The target was a pyridoxamine 5'-phosphate oxidase family protein from Streptomyces.

Target sequence: MALTREERETFLKEPHIAAFAVDAGAGRAPLTVPIWYQYEPDGTVWILIQADSRKNQLLSAAGRFSLMVDRLEPTIRYVSVEGPVLDTTPATREQLHEISARYLPADKVDGYVDFSWKEHGSQVIVRMRPERWLSSDLGTV

Starting minibinder, the first template: SKMSLDAFKRLLEIALGDKSKEVSEETAREAVEALRADDFATLVRKLSPFFKSPREILNFFVPFAN

Predicted structure:
Amino acid sequence: MALTREERETFLKEPHIAAFAVDAGAGRAPLTVPIWYQYEPDGTVWILIQADSRKNQLLSAAGRFSLMVDRLEPTIRYVSVEGPVLDTTPATREQLHEISARYLPADKVDGYVDFSWKEHGSQVIVRMRPERWLSSDLGTV
Amino acid sequence: SKMSLDAFKRLLEIALGDKSKEVSEETAREAVEALRADDFATLVRKLSPFFKSPREILNFFVPFAN
């Protein structure tokens, strides 16, 4: 069954690894890869990527992307969102720390943030406003 | 643009703590080559003996997917 608004928003607030998808141009299937994301109280989504990445190149051309998250326990569930890019801004160290703390064990966050800040090169935050939602809970099977 | 072997070893130390010492030089080299090639299947296979699950590996290396 489709999720309620509260259920789908609550699911996005949890740190699931998302499937990111962006149009890759004529004759190509969308680029689809795993990604970390944040869902903000104001209803926007953001991702953190390297400025010179293929993801960012395709996002600049397409102007929109989708994310899908799922789980298998306790029930099979997915939520998918898509929408336009609102902006792309240089990442701050605080934003890197925030998203890292979402996904990594607490005792590994500071070391990872220091590593990423020094080694990843220029990183950007890409923000999107969800316009279209798909969701379902399929039960336990 | 591409992660060096030395940087990759530092990331393994962050991810695994003292267990990073169990990763041989050859395994580290093969793993970073897989990462550079976006070959996550090989990356997971080479690192699976050292992590609790494939999910844990993906958590640490997802930001490098391209």

All structures were computed models of the binder with its target, and all binding outcomes were predictions rather than measurements.

In trial 1, the binder bearing Ile14 to Leu, Asn59 to Phe and Phe60 to Ile was predicted to underperform the template. Leu14 lost the target's Tyr112, and Ile60 only grazed the target where Phe60 had rested against Leu104 and Lys108. Phe59 gained packing on the target's Ile17 and Tyr103, apparently too little to compensate.

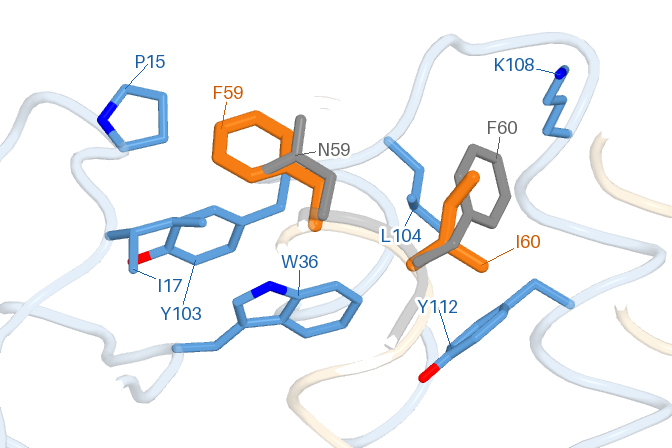
Binder Asn59 to Phe and Phe60 to Ile, with old side chains gray, new ones orange, and target residues including Ile17, Tyr103 and Leu104 blue. These views use one predicted model apiece and draw its polar contacts as dashes; the text counts only contacts that most of the models share.

Trial 2 made three changes to the binder: Ile14 to Trp, Leu58 to Phe and Pro63 to Trp. The predicted outcome was a steep decline in binding. No reliable placement on the target emerged. Three larger aromatic side chains may have crowded the interface, but there were no contacts to confirm this.

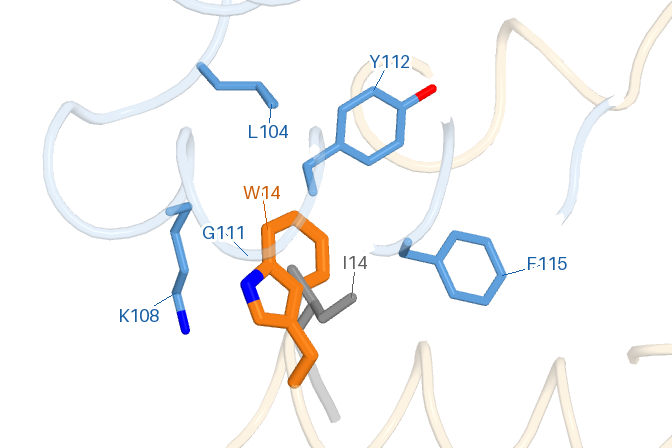
Binder Ile14 to Trp, with target Gly111, Tyr112 and Phe115.

Trial 3 evaluated Ile14 to Val, Ala15 to Val and Asn66 to Asp, and the predicted effect was favorable. In the binder's first helix, Val14 gave up the target's Phe115, while Val15 added packing on Tyr112 and kept its backbone hydrogen bond to Lys108. At the binder's tail, Asp66 still bonded to the target's Arg54 backbone and now lay against Ser53 and Arg54, where a negative charge plausibly suited the arginine. Binder Phe60 and Pro63 also gained backbone hydrogen bonds to target Tyr112 and His120, respectively. This design became the template.

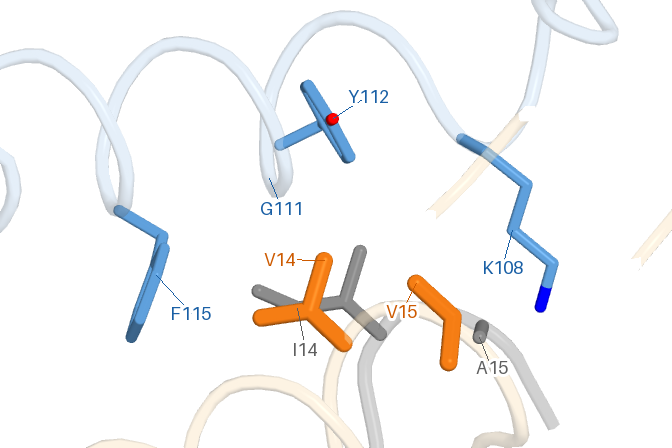
Binder Ile14 to Val and Ala15 to Val, with target Lys108, Gly111, Tyr112 and Phe115.

After Ala7 to Ile, Arg10 to Asn and Val15 to Ile in trial 4, predicted affinity was lower. The short, neutral Asn10 lost the salt bridge to the target's Glu119 and most of the contact with Phe115. Ile7 reached Glu119, but Ile15 left Tyr112 and the binder's Met3 left Phe115. The first helix seemed to have lost more grip than it gained.

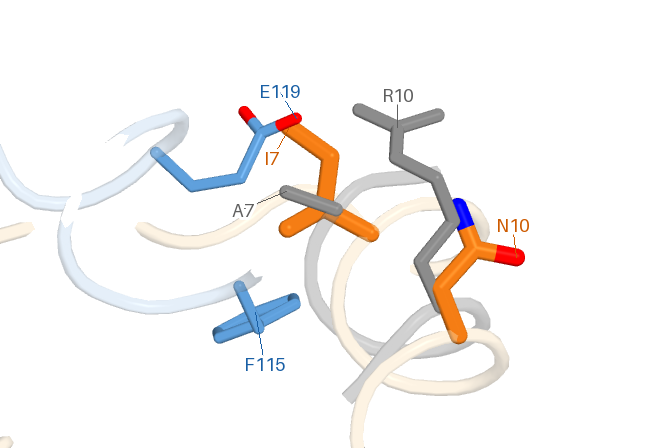
Binder Ala7 to Ile and Arg10 to Asn, with target Phe115 and Glu119.

In trial 5, Ala7 to Ile, Leu11 to Ile and Val62 to Ala were together predicted to be strongly unfavorable. Ala62 still touched the target's Pro34 and Ile35, but Ile11 held only Phe115, where leucine had also covered Tyr112. Binder Met3 again left Phe115, and binder Pro63 lost its bond to His120. New backbone bonds from the binder's tail apparently did not offset the poorer aromatic packing.

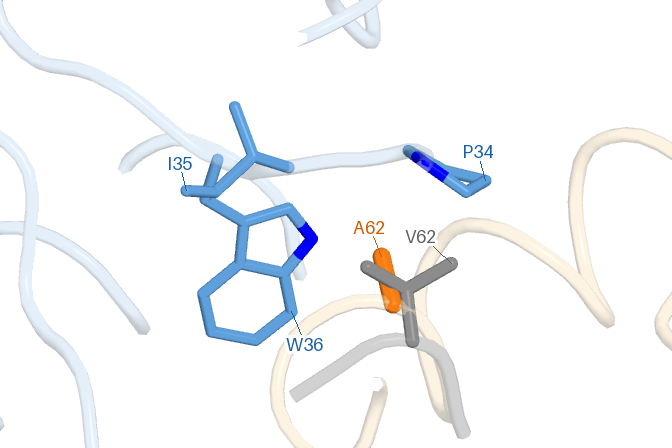
Binder Val62 to Ala, with target Pro34, Ile35 and Trp36.

In trial 6, the binder bearing Leu11 to His and Ala65 to Glu fell far short of the template in predicted binding. Its position on the target was uncertain. A polar histidine may have been a poor substitute for leucine against the target's Tyr112 and Phe115, though the glutamate could also have been responsible.

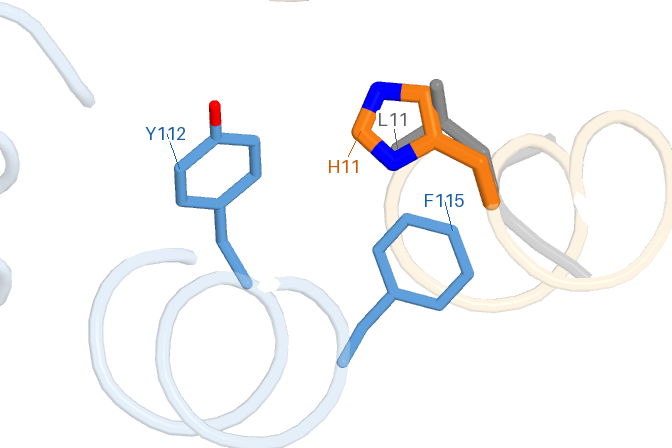
Binder Leu11 to His, with target Tyr112 and Phe115.

Trial 7 introduced Val15 to Ile and Phe64 to Trp, and predicted binding was essentially unchanged. Trp64, in the binder's fifth helix, kept phenylalanine's contacts with the target's Tyr112, Phe115 and His120, extended to Ser116 and Glu119, and hydrogen bonded to Tyr112. However, Ile15 lost its packing on Tyr112, and the backbone bonds from binder Phe60 and Pro63 disappeared. Gains and losses may have canceled, and the template stayed.

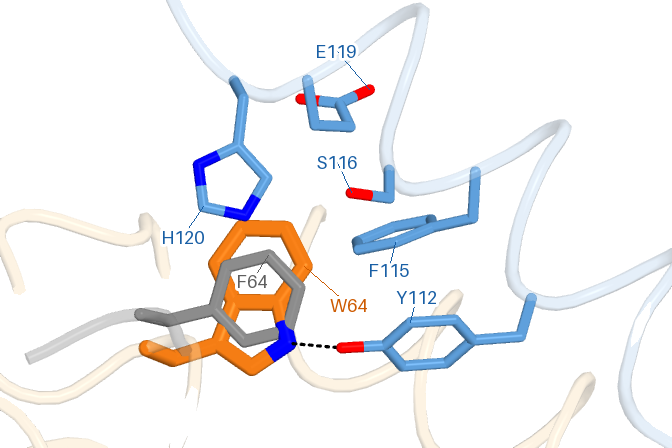
Binder Phe64 to Trp, with target Tyr112, Phe115, Ser116, Glu119 and His120.

Trial 8 tested Arg10 to Lys and Phe64 to Leu, and the computed verdict was unfavorable. Lys10 preserved both the salt bridge to the target's Glu119 and the packing on Phe115. The smaller Leu64 no longer reached Phe115, and binder Phe60 came away from Tyr112, making lost aromatic packing the likelier explanation.

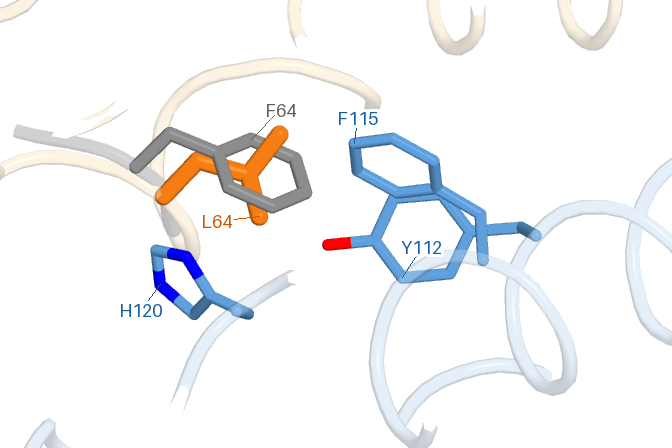
Binder Phe64 to Leu, with target Tyr112, Phe115 and His120.

After Ala7 to Leu and Phe64 to Tyr in trial 9, modeled affinity was lower. Leu7 added contact with the target's Glu119 and binder Val14 regained Phe115, but Tyr64 and binder Met3 both lost Phe115, and binder Phe60 lost Tyr112. Met3 had now withdrawn in all three designs with a bulkier residue 7, suggesting that the two competed for space.

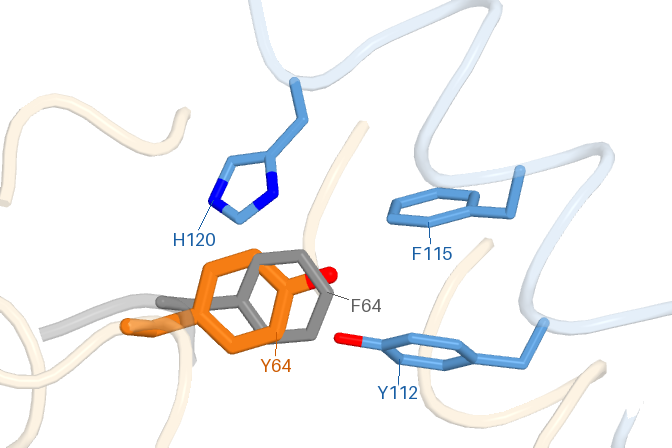
Binder Phe64 to Tyr, with target Tyr112, Phe115 and His120.

In trial 10, Leu11 to Ser, Asp38 to Thr and Phe64 to His were predicted to be highly unfavorable for binding. The modeling yielded no dependable complex. Binder Asp38, in a loop, had made no lasting target contact, so suspicion fell on the two polar replacements facing the target's Tyr112 and Phe115.

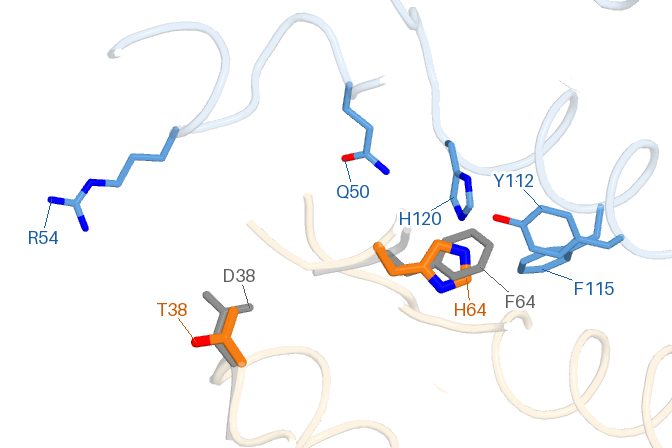
Binder Phe64 to His and Asp38 to Thr, with target Gln50, Arg54, Tyr112, Phe115 and His120.

In trial 11, the binder bearing Val15 to Ile and Val62 to Gln was predicted to outperform the template. Gln62 lay on the target's Pro34 and Ile35 as valine had, and Ile15 kept the backbone bond to Lys108 but lost Tyr112. Binder Asn59 traded a backbone bond to the target's Trp36 for packing against it. These small shifts did not explain the gain. Both replacements were carried into the new template.

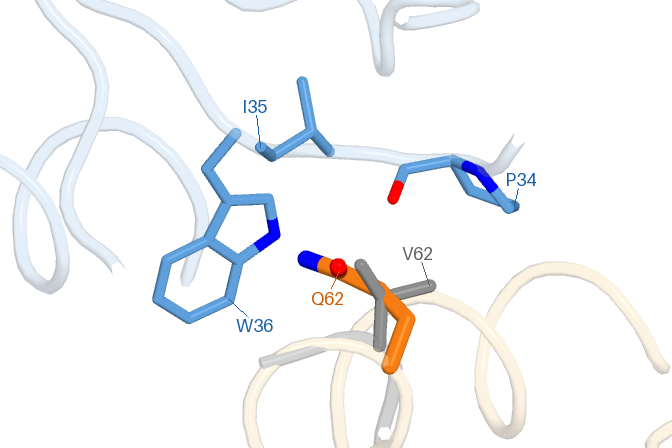
Binder Val62 to Gln, with target Pro34, Ile35 and Trp36.

Trial 12 made the replacements Arg55 to Gln, Phe60 to Tyr and Pro63 to Met, and the predicted outcome was an improvement. Binder residue 55 remained marginal, and Tyr60 reproduced phenylalanine's contacts with the target's Leu104 and Tyr112. Met63 lost proline's backbone bond to His120 but reached beyond Trp36 to Leu96 and Tyr112, while binder Gln62 moved from Pro34 and Ile35 onto Trp36. A long, flexible methionine plausibly filled this hydrophobic region better, although it was not tested alone. This design became the template.

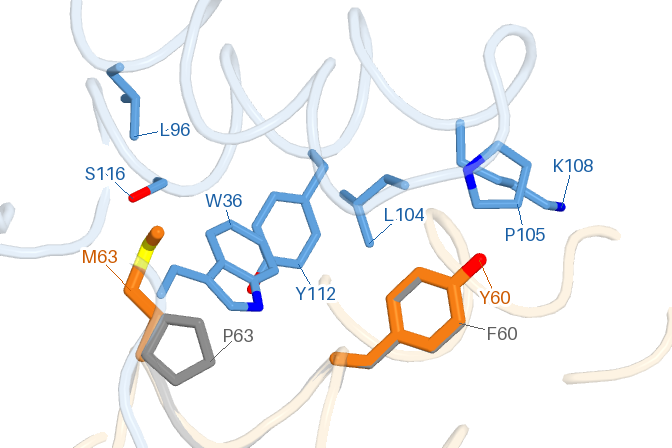
Binder Pro63 to Met and Phe60 to Tyr, with target Trp36, Leu96, Leu104 and Tyr112.

Trial 13 evaluated Arg10 to Trp and Leu11 to Ile, and the prediction was neutral. Trp10 gave up the salt bridge but spread over the target's Phe115, Lys118 and Glu119, so broad packing may have substituted for charge pairing. Unlike in trial 5, Ile11 held both Tyr112 and Phe115. The template was retained.

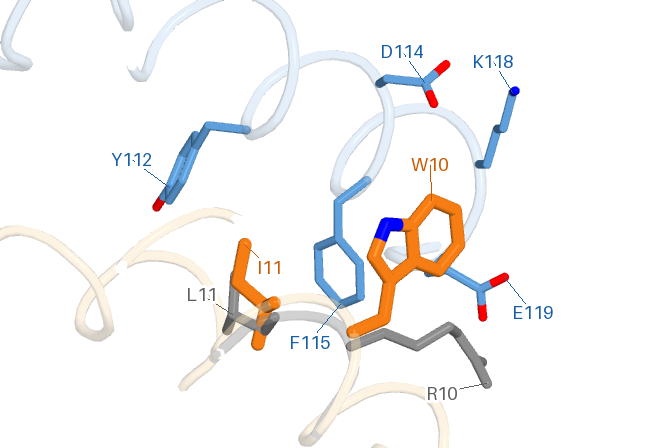
Binder Arg10 to Trp and Leu11 to Ile, with target Tyr112, Phe115, Lys118 and Glu119.

After Met3 to Ile, Leu11 to Val and Asn59 to Val in trial 14, predicted affinity was much lower. Ile3 lost the target's Phe115, and binder Val11, Val14 and Tyr60 all lost packing on Tyr112. Val59 stayed in contact but could not make the side-chain hydrogen bonds that Asn59 had formed with the target's Trp36 and the backbone of Tyr103. Any of these losses could have contributed.

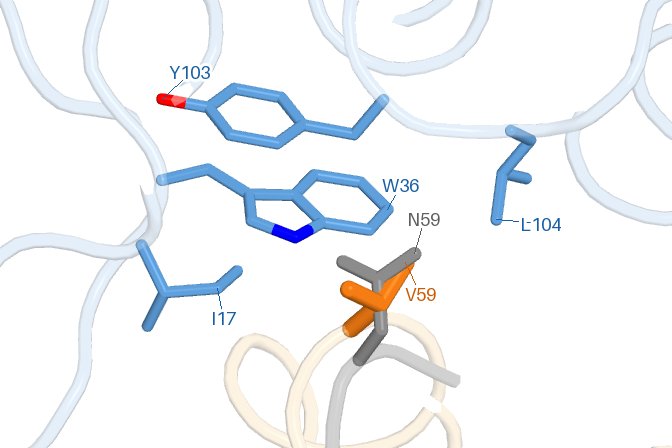
Binder Asn59 to Val, with target Ile17, Trp36, Tyr103 and Leu104.

In trial 15, Ala7 to Glu, Ile15 to Met and Asn59 to Val were predicted to be strongly unfavorable. Glu7 made only glancing contact and brought a negative charge near the target's Glu119. Met15 gained packing on Tyr112, but binder Tyr60 lost it, and Val59 again lacked asparagine's side-chain bonds. A second large decline with Val59 suggested, without proving, that those bonds mattered.

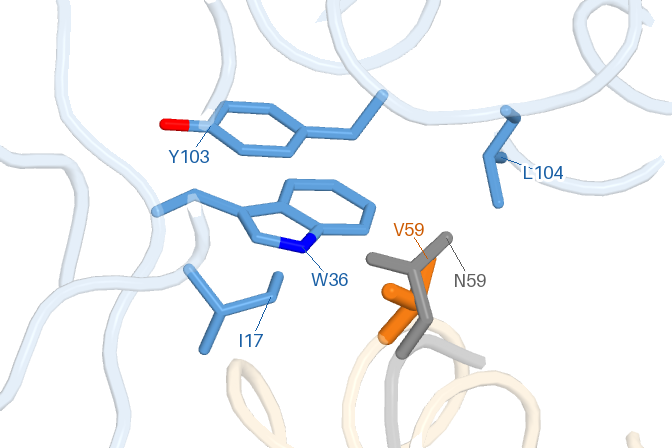
Binder Asn59 to Val, with target Ile17, Trp36 and Tyr103.

In trial 16, the binder bearing Met3 to Ile, Tyr60 to Phe and Phe64 to Met was predicted to bind far worse than the template. Ile3 only brushed the target's Phe115, neither Phe60 nor Met64 kept a stable target contact, and Met63 lost the target's Leu96. Since Phe60 had served in earlier templates, the loss of the ring at position 64 or of Met3 seemed the likelier cause.

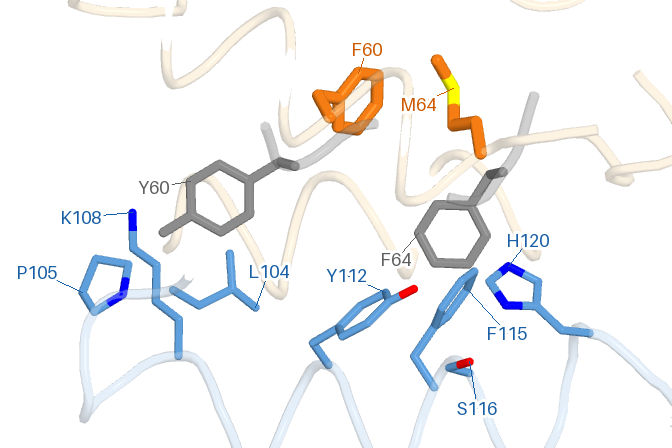
Binder Phe64 to Met and Tyr60 to Phe, with target Leu104, Tyr112, Phe115 and His120.

The best design was that of trial 12, which had a confidently modeled interface and was predicted to bind far better than the start. It carried Val14, Ile15, Gln55, Tyr60, Gln62, Met63 and Asp66.

Final sequence: SKMSLDAFKRLLEVILGDKSKEVSEETAREAVEALRADDFATLVRKLSPFFKSPQEILNYFQMFAD

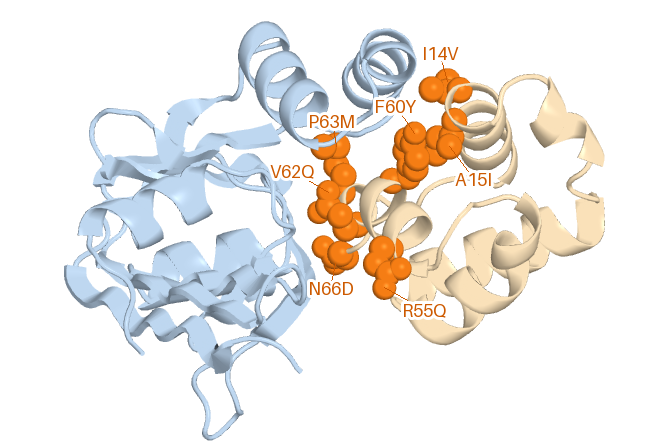
The final complex, with the target pale blue, the binder pale orange, and side chains that differ from the start as orange spheres.

Overall, the predictions favored a binder that covered the target's Tyr112 and Phe115 from two helices. On the first helix and the loop before it, this meant Met3, a small Ala7, Leu11 (or sometimes isoleucine) and a compact Val14. Position 10 suited a long side chain reaching Glu119, and the backbone at position 15 bonded to Lys108.

On the fifth helix, the predictions favored the hydrogen-bonding Asn59 beside the target's Trp36 and Tyr103, an aromatic residue 60 against Leu104 and Tyr112, Gln62 on Trp36, and a flexible, hydrophobic Met63 reaching Leu96. Position 64 suited phenylalanine, with tryptophan tolerated, and Asp66 anchored the tail at the target's Arg54 and Lys55.

Predicted binding fell in designs with polar or smaller residues at binder position 11, larger ones at 7, isoleucine at 3, hydrophobic ones at 59, a residue 64 that missed the target's Phe115, or several bulky aromatics added at once. Because every trial combined replacements, each of these preferences remained an inference.